The target is the small ribosomal subunit protein bS6 from Haemophilus ducreyi: MRHYEIVFMVHPDQSEQVPAMIERYTASVTEAGGQVHRLEDWGRRQLAYPINKLHKAHYVLMNVEAPKSVIDELETNFRYNDAVLRNLIVHTKAAVKEASLMAKAKESKTTEVVAEVESKEASE

The starting design is a 71-residue minibinder: GSFRIKKLVRKLKRLLREPDIGEHKKKHLRVFRKLVKASGGSPELVEKAKSMNDEQLIVYFEKYIIIVENQ

The predicted pose of the binder on its target:
Amino acid sequence: MRHYEIVFMVHPDQSEQVPAMIERYTASVTEAGGQVHRLEDWGRRQLAYPINKLHKAHYVLMNVEAPKSVIDELETNFRYNDAVLRNLIVHTKAAVKEASLMAKAKESKTTEVVAEVESKEASE
Amino acid sequence: GSFRIKKLVRKLKRLLREPDIGEHKKKHLRVFRKLVKASGGSPELVEKAKSMNDEQLIVYFEKYIIIVENQ
């Protein structure tokens, strides 16, 4: 098993499919004995530049521990799913469990870096 | 720091719109490095980007732009 970071971008008109996609991809990982260490649904976000005249996409961030076979299956799924505009799958050195700055901003509306440190301490 | 971050974000967005990202990868990485530093990100993020191909870099840079713009 290895650690991966996965980002996939879904057509904004297909946002309703995202919960089911997340469920399927998560199940694929866990059924193979892997683990999802971080999962963040960022919703529809403004693109840095248009893709096929689209100005928004639905972004999902996942950090998983999974066999290569599961990653190959996901890559194939992304390639042949017309709702997925772009994806990124990269190998990572270790599990990434720390919430992104996006998730922290939504969670508490606390923007201070000190709050992140305190959160880590409190979770012991 | 917000003004500097916004300026660097605009520059990185402009670079992503240019054709042939691979031909200008050093320029893209230089701007990305400045943005990561200005936004308090880990230098490891820059090292990770060095090993990426053009398609990966596009998604990776857009992800980071989204993160910093929504702070």

The site spans the target's sheet, including Glu5, Trp42, Arg45, Tyr59 and Leu88, along with a loop carrying Ala48 and Tyr49 and a helix carrying Leu101 and Met102. The binder lays helix 4 across it, while helix 1 reaches the loop. Structures and binding outcomes here are all computed, not measured. Each trial alters the best design so far, called the template, and is compared with it.

The first trial is E62Q, in helix 4, where the glutamate rests against target Ala48. Here's the takeaway for E62Q: predicted binding improves slightly, and this becomes the template. Gln62 hydrogen-bonds to the backbone of target Gln46 and Ala48 and also touches Leu47 and Tyr59, although binder Leu16 loses target Tyr49. The amide probably helps because it can donate hydrogen bonds, which a charged carboxylate cannot.

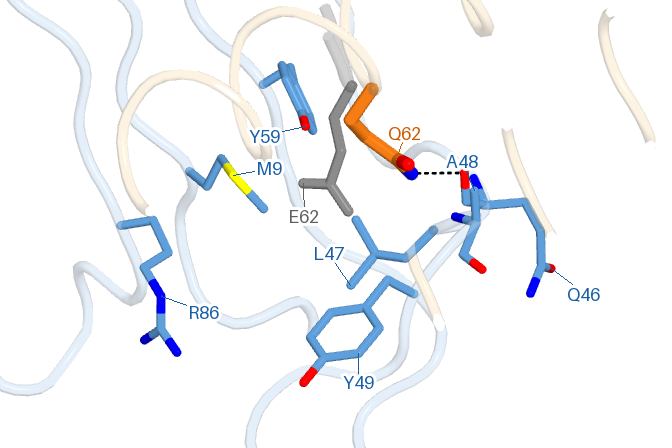
E62Q is shown near target Gln46, Ala48 and Tyr59, with the old side chain gray, the new one orange and target residues blue. In every panel, a dashed line is a polar contact in that particular model; a bond that most other predictions lack is treated as absent in the text.

Next comes K48Q+K63T. Lys48 in helix 3 grazes target Thr92, while Lys63 in helix 4 forms a salt bridge with target Glu5 and touches Val7 and Trp42. With K48Q+K63T, predicted binding comes out about equal to the template's, so neither change is kept. Gln48 meets target Val90, and Thr63 sits against target Trp42 and Tyr59. New packing may offset the lost salt bridge.

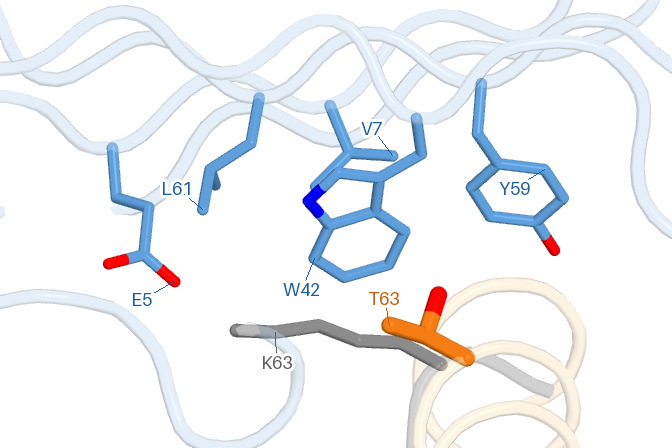
K63T is shown with target Glu5, Val7, Trp42 and Tyr59.

V59I+Q62G alters two helix 4 residues. Val59 touches target Val7, Met9, Arg86 and Leu88, and Gln62 holds its hydrogen bonds to the target backbone. When it comes to this pair, modelled binding gets better, and both changes enter the template. Ile59 lies against target Arg86, Asn87 and Leu88, while Gly62 only skims target Ala48. Binder Ile58 and Ile65 gain contacts with target Tyr49 and Ala48, respectively. Removing a side chain may let the helix settle against the loop, though the larger isoleucine could equally be responsible.

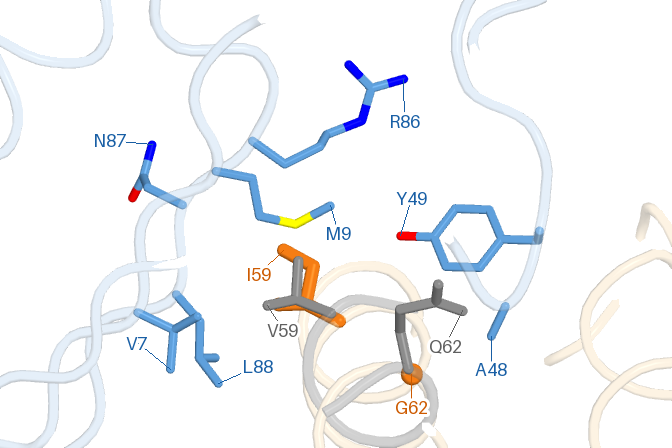
V59I+Q62G is shown with target Ala48, Tyr49, Arg86, Asn87 and Leu88.

Y64W+I67G lies farther along helix 4. Tyr64 brushes target Leu101, and Ile67 nestles among target Trp42, Leu101 and Met102. The takeaway here is that predicted binding deteriorates, and the template stands. No reliable bound arrangement emerges. Glycine removes a side chain that spans the target's sheet and helix, a plausible cost, but the bulky tryptophan may contribute too.

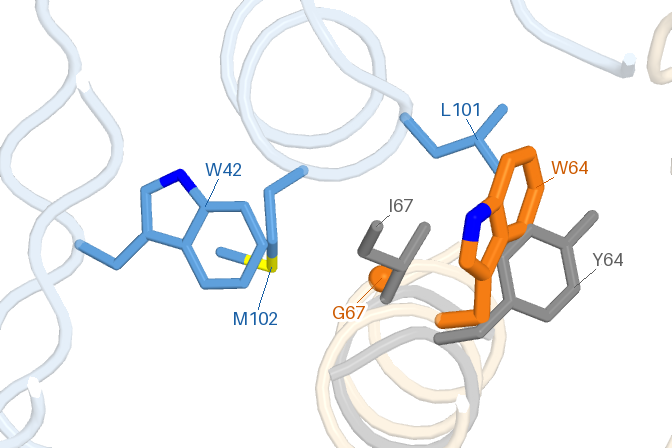
Y64W+I67G is shown with target Trp42, Leu101 and Met102.

H24Y+H28F replaces two helix 2 histidines, neither in lasting contact with the target. With these changes, predicted binding comes out far weaker than the template's, and they are dropped. The binder can no longer be placed with confidence. Interface contacts don't explain this, though an effect on the binder's own fold is possible.

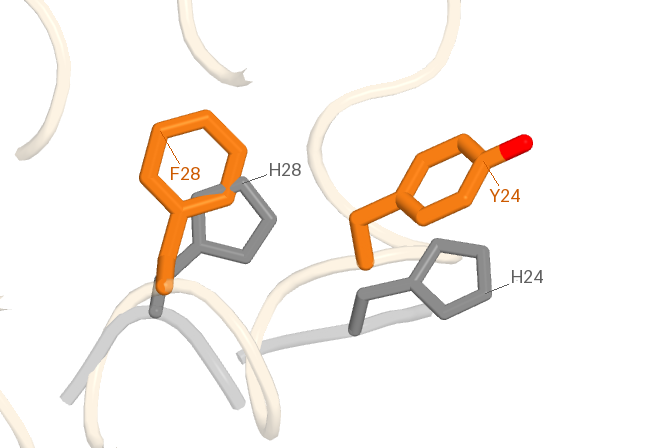
H24Y+H28F is shown, with no target residue close enough to draw.

In M52Y+K63W, the binder's loop residue Met52 starts just within reach of target Val90, while Lys63 pairs with target Glu5 and leans on Trp42. Now, when it comes to M52Y+K63W, modelled binding gets much worse, so the template stays. The resulting pose is uncertain. Tryptophan may be too large for the space beside target Trp42, although the tyrosine's part cannot be separated out.

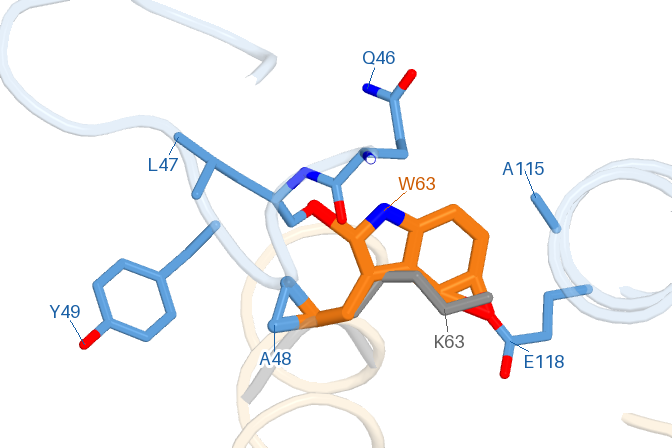
K63W is shown with the old binder laid onto the new pose, near target Gln46, Leu47, Ala48 and Tyr49.

I58P+G62P puts two prolines into helix 4, where Ile58 touches target Tyr49 and Gly62 skims target Ala48. Here's the takeaway for this pair: predicted binding deteriorates sharply, and the variant is set aside. There is no dependable pose to inspect. Proline lacks the backbone NH that helices use for hydrogen bonding, and that probably matters more at position 62, in the middle of the helix.

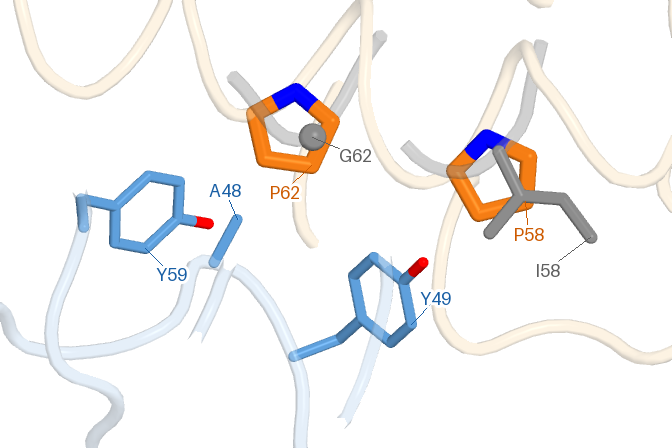
I58P+G62P is shown with target Ala48, Tyr49 and Tyr59.

K48R+I59T follows. In the current template, Lys48 forms a salt bridge with target Glu5, and Ile59 covers target Arg86, Asn87 and Leu88. With K48R+I59T, computed binding comes out weaker, and the template is retained. Arg48 touches target Val90 instead, Thr59 touches target Val7 and Leu88, and binder Asn70 loses its hydrogen bond to target Arg45. A smaller, polar residue may suit the patch around target Leu88 less well, and the lost polar links may add to the cost.

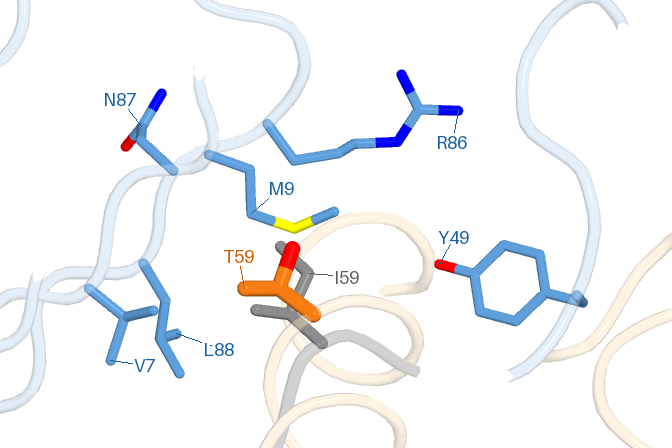
I59T is shown with target Val7, Arg86, Asn87 and Leu88.

I67L+Q71W changes the binder's C-terminal end. Ile67 contacts target Trp42, Leu101 and Met102, while Gln71 lightly brushes the target's helix. When it comes to this pair, predicted binding probably gets worse, and neither change is kept. Leu67 lets go of target Leu101, which Trp71 picks up, and binder Ile59 loses target Asn87. Leucine's different branching may fit this spot less well.

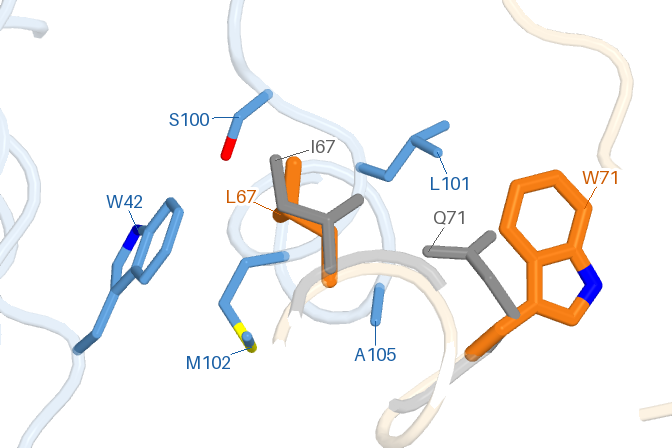
I67L+Q71W is shown with target Trp42, Leu101, Met102 and Ala105.

I58P+I66V again concerns helix 4. Ile58 rests on target Tyr49, and Ile66 on target Trp42, Arg45, Tyr59 and Met102. The takeaway for I58P+I66V is that predicted binding improves greatly, making this the template. Pro58 keeps target Tyr49, Val66 keeps all its predecessor's partners except Met102, and binder Ile59 loses target Asn87. The contacts alone don't explain the gain. Valine may seat more snugly, or proline may favorably shape the early part of the helix. Pro58 is evidently tolerated here, which points to G62P as the likelier problem in the double-proline trial.

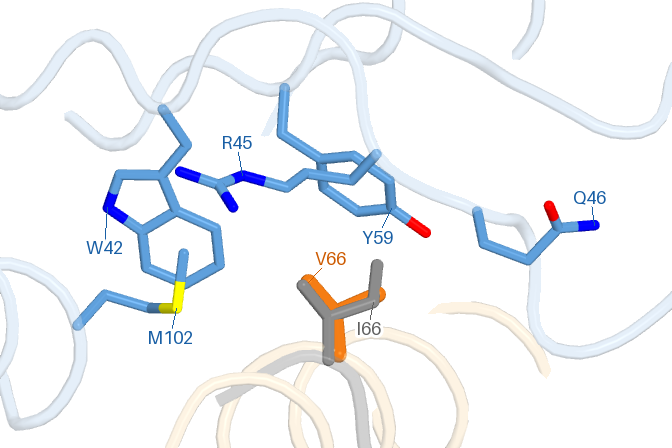
I66V is shown with target Trp42, Arg45, Tyr59 and Met102.

Q56Y+I65L changes Gln56, which touches target Leu88, and Ile65, which touches target Ala48, both from helix 4. With this pair, modelled binding comes out far weaker than the template's, and it is discarded. Tyr56 still meets target Leu88, but Leu65 scarcely reaches target Ala48. Binder Ile59 and Ile67 lose target Leu88 and Met102, respectively. Packing seems to loosen along the helix, and a new salt bridge from binder Glu44 to target Lys93 apparently cannot compensate.

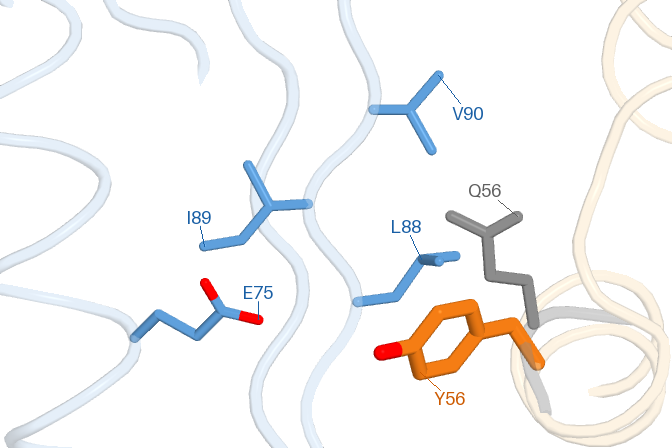
Q56Y is shown with target Leu88, Ile89 and Val90.

I67E puts a charge where helix 4 meets target Trp42, Leu101 and Met102. Now, when it comes to I67E, predicted binding stays about where it was, and so does the template. Glu67 keeps those contacts and hydrogen-bonds to the backbone of target Leu101 and Met102, while binder Lys63 loses its salt bridge to target Glu5. Glutamate's methylene groups can apparently supply the packing, and the polar gains and losses may cancel.

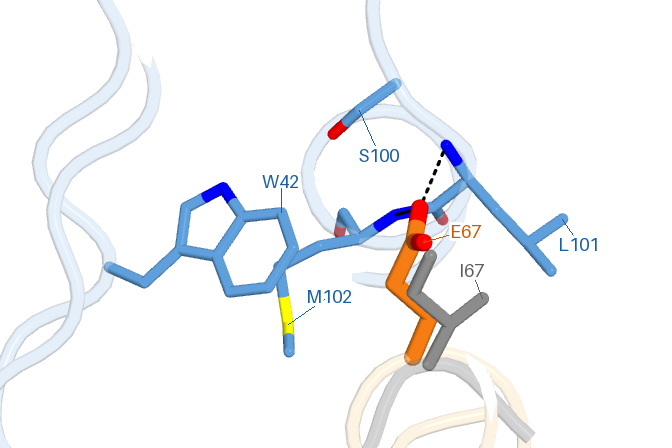
I67E is shown with target Trp42, Ser100, Leu101 and Met102.

K63F+I67F replaces two helix 4 neighbors of target Trp42. Lys63 also engages target Glu5 and Val7, and Ile67 target Leu101 and Met102. Here's the takeaway for K63F+I67F: computed binding deteriorates severely, and the template stands. No trustworthy pose is found. Two rigid rings may crowd target Trp42, which would agree with the earlier trial that included K63W.

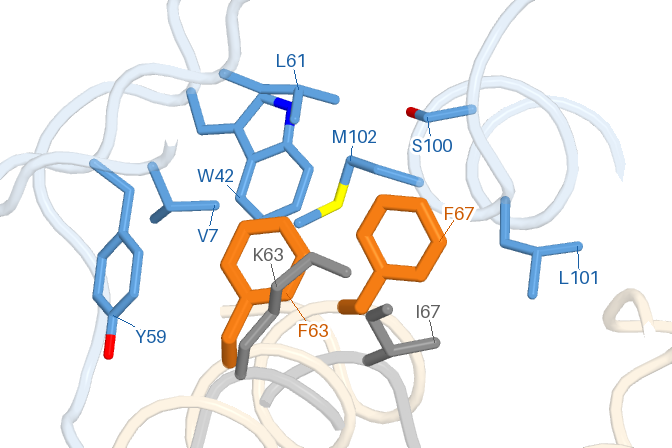
K63F+I67F is shown with target Val7, Trp42, Leu101 and Met102.

K48M+V66I pairs a helix 3 change with a reversal in helix 4. Lys48 now only grazes target Glu5 and the stretch from Val90 to Thr92, while Val66 sits against target Trp42, Arg45 and Tyr59. With K48M+V66I, predicted binding comes out weaker than the template's, so both are dropped. Met48 touches target Val90, and Ile66 regains target Met102 as binder Ile67 loses it. This hints that valine leaves its neighbor room to pack, though the methionine could also be to blame.

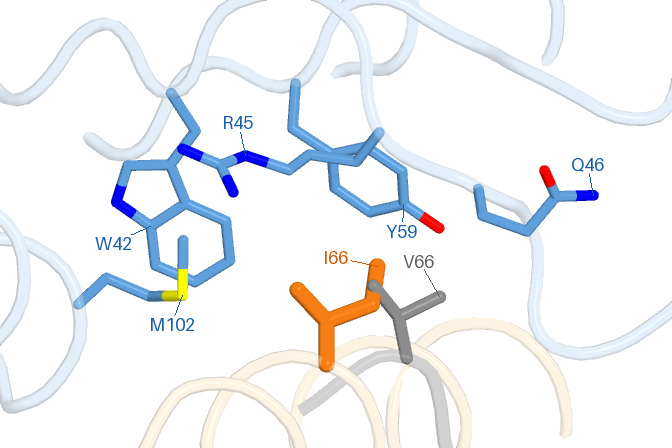
V66I is shown with target Trp42, Arg45, Tyr59 and Met102.

V9I+K11R alters two helix 1 residues that make no consistent contact with the target. When it comes to these changes, modelled binding stays roughly level, and they are not kept. Neither new side chain engages the target, and both preserve the old chemistry, which probably explains the result.

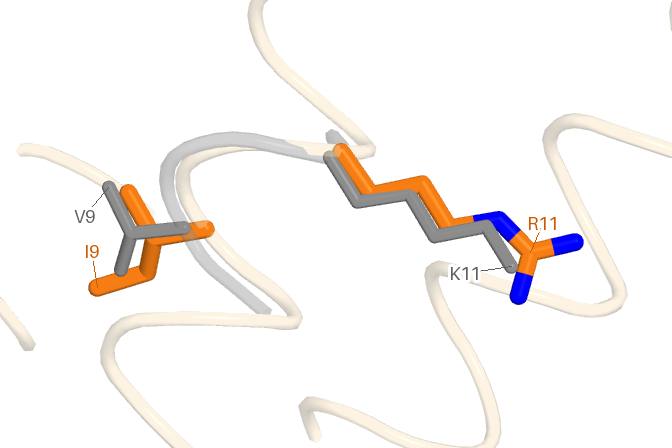
V9I+K11R is shown, with no target residue near enough to draw.

K63T is now tried alone, replacing the lysine that pairs with target Glu5 and touches Val7 and Trp42. The takeaway for K63T is that predicted binding holds steady, leaving the template unchanged. Thr63 again meets target Trp42 and Tyr59. Binder Gln56 and Asn70 gain hydrogen bonds to target Ile89 and Lys109, while binder Pro58 loses target Tyr49. As with K48Q+K63T, the salt bridge appears replaceable.

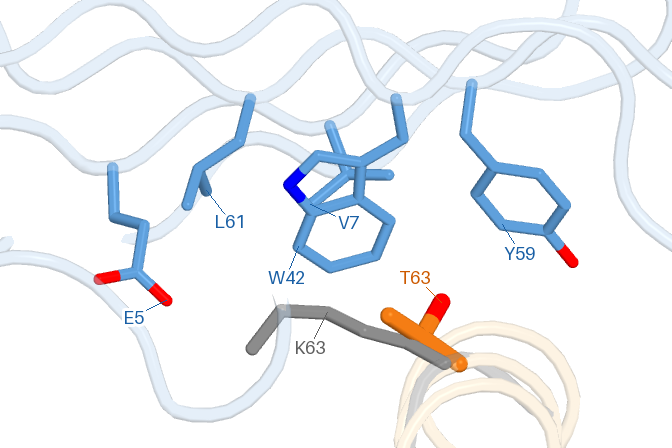
K63T is shown with target Glu5, Val7, Trp42 and Tyr59.

The best design overall comes from the I58P+I66V trial and carries I58P+V59I+E62G+I66V relative to the start. It is predicted to bind far better than the starting design, with a confidently modelled interface.

Its sequence is: GSFRIKKLVRKLKRLLREPDIGEHKKKHLRVFRKLVKASGGSPELVEKAKSMNDEQLPIYFGKYIVIVENQ

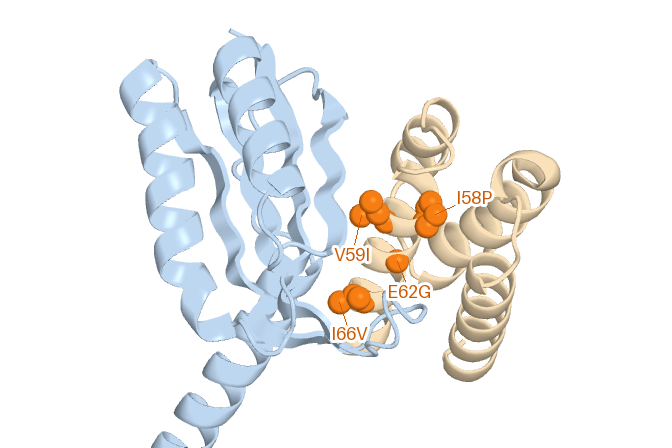
The whole final complex is shown with the target pale blue, the binder pale orange and the side chains that differ from the start as orange spheres.

The predictions favor a binder that lays one helix closely across this target, using mostly compact side chains. They favor isoleucine at position 59 against target Arg86 and Leu88, and valine at 66 against target Trp42, Arg45 and Tyr59. Beside the target's Ala48 and Tyr49, the preferred design has Pro58, Gly62 and Ile65, supported by Lys13 and Leu16 from helix 1. The retained changes arrived in pairs, so their individual shares remain uncertain.

Binder position 67 appears to need a side chain that reaches target Trp42, Leu101 and Met102 together, as both isoleucine and glutamate do. Position 63 accepts lysine or threonine. Binder Gln56 and Tyr60 on target Leu88, and binder Asn70 hydrogen-bonding to target Arg45, complete the helix's contacts.

The predictions disfavor variants with large aromatics at binder positions 56, 63 or 67, glycine at 67, threonine at 59 or proline at 62, though each was tried alongside another change. They also disfavor replacing both helix 2 histidines with larger aromatics, so residues away from the interface cannot be assumed free to vary.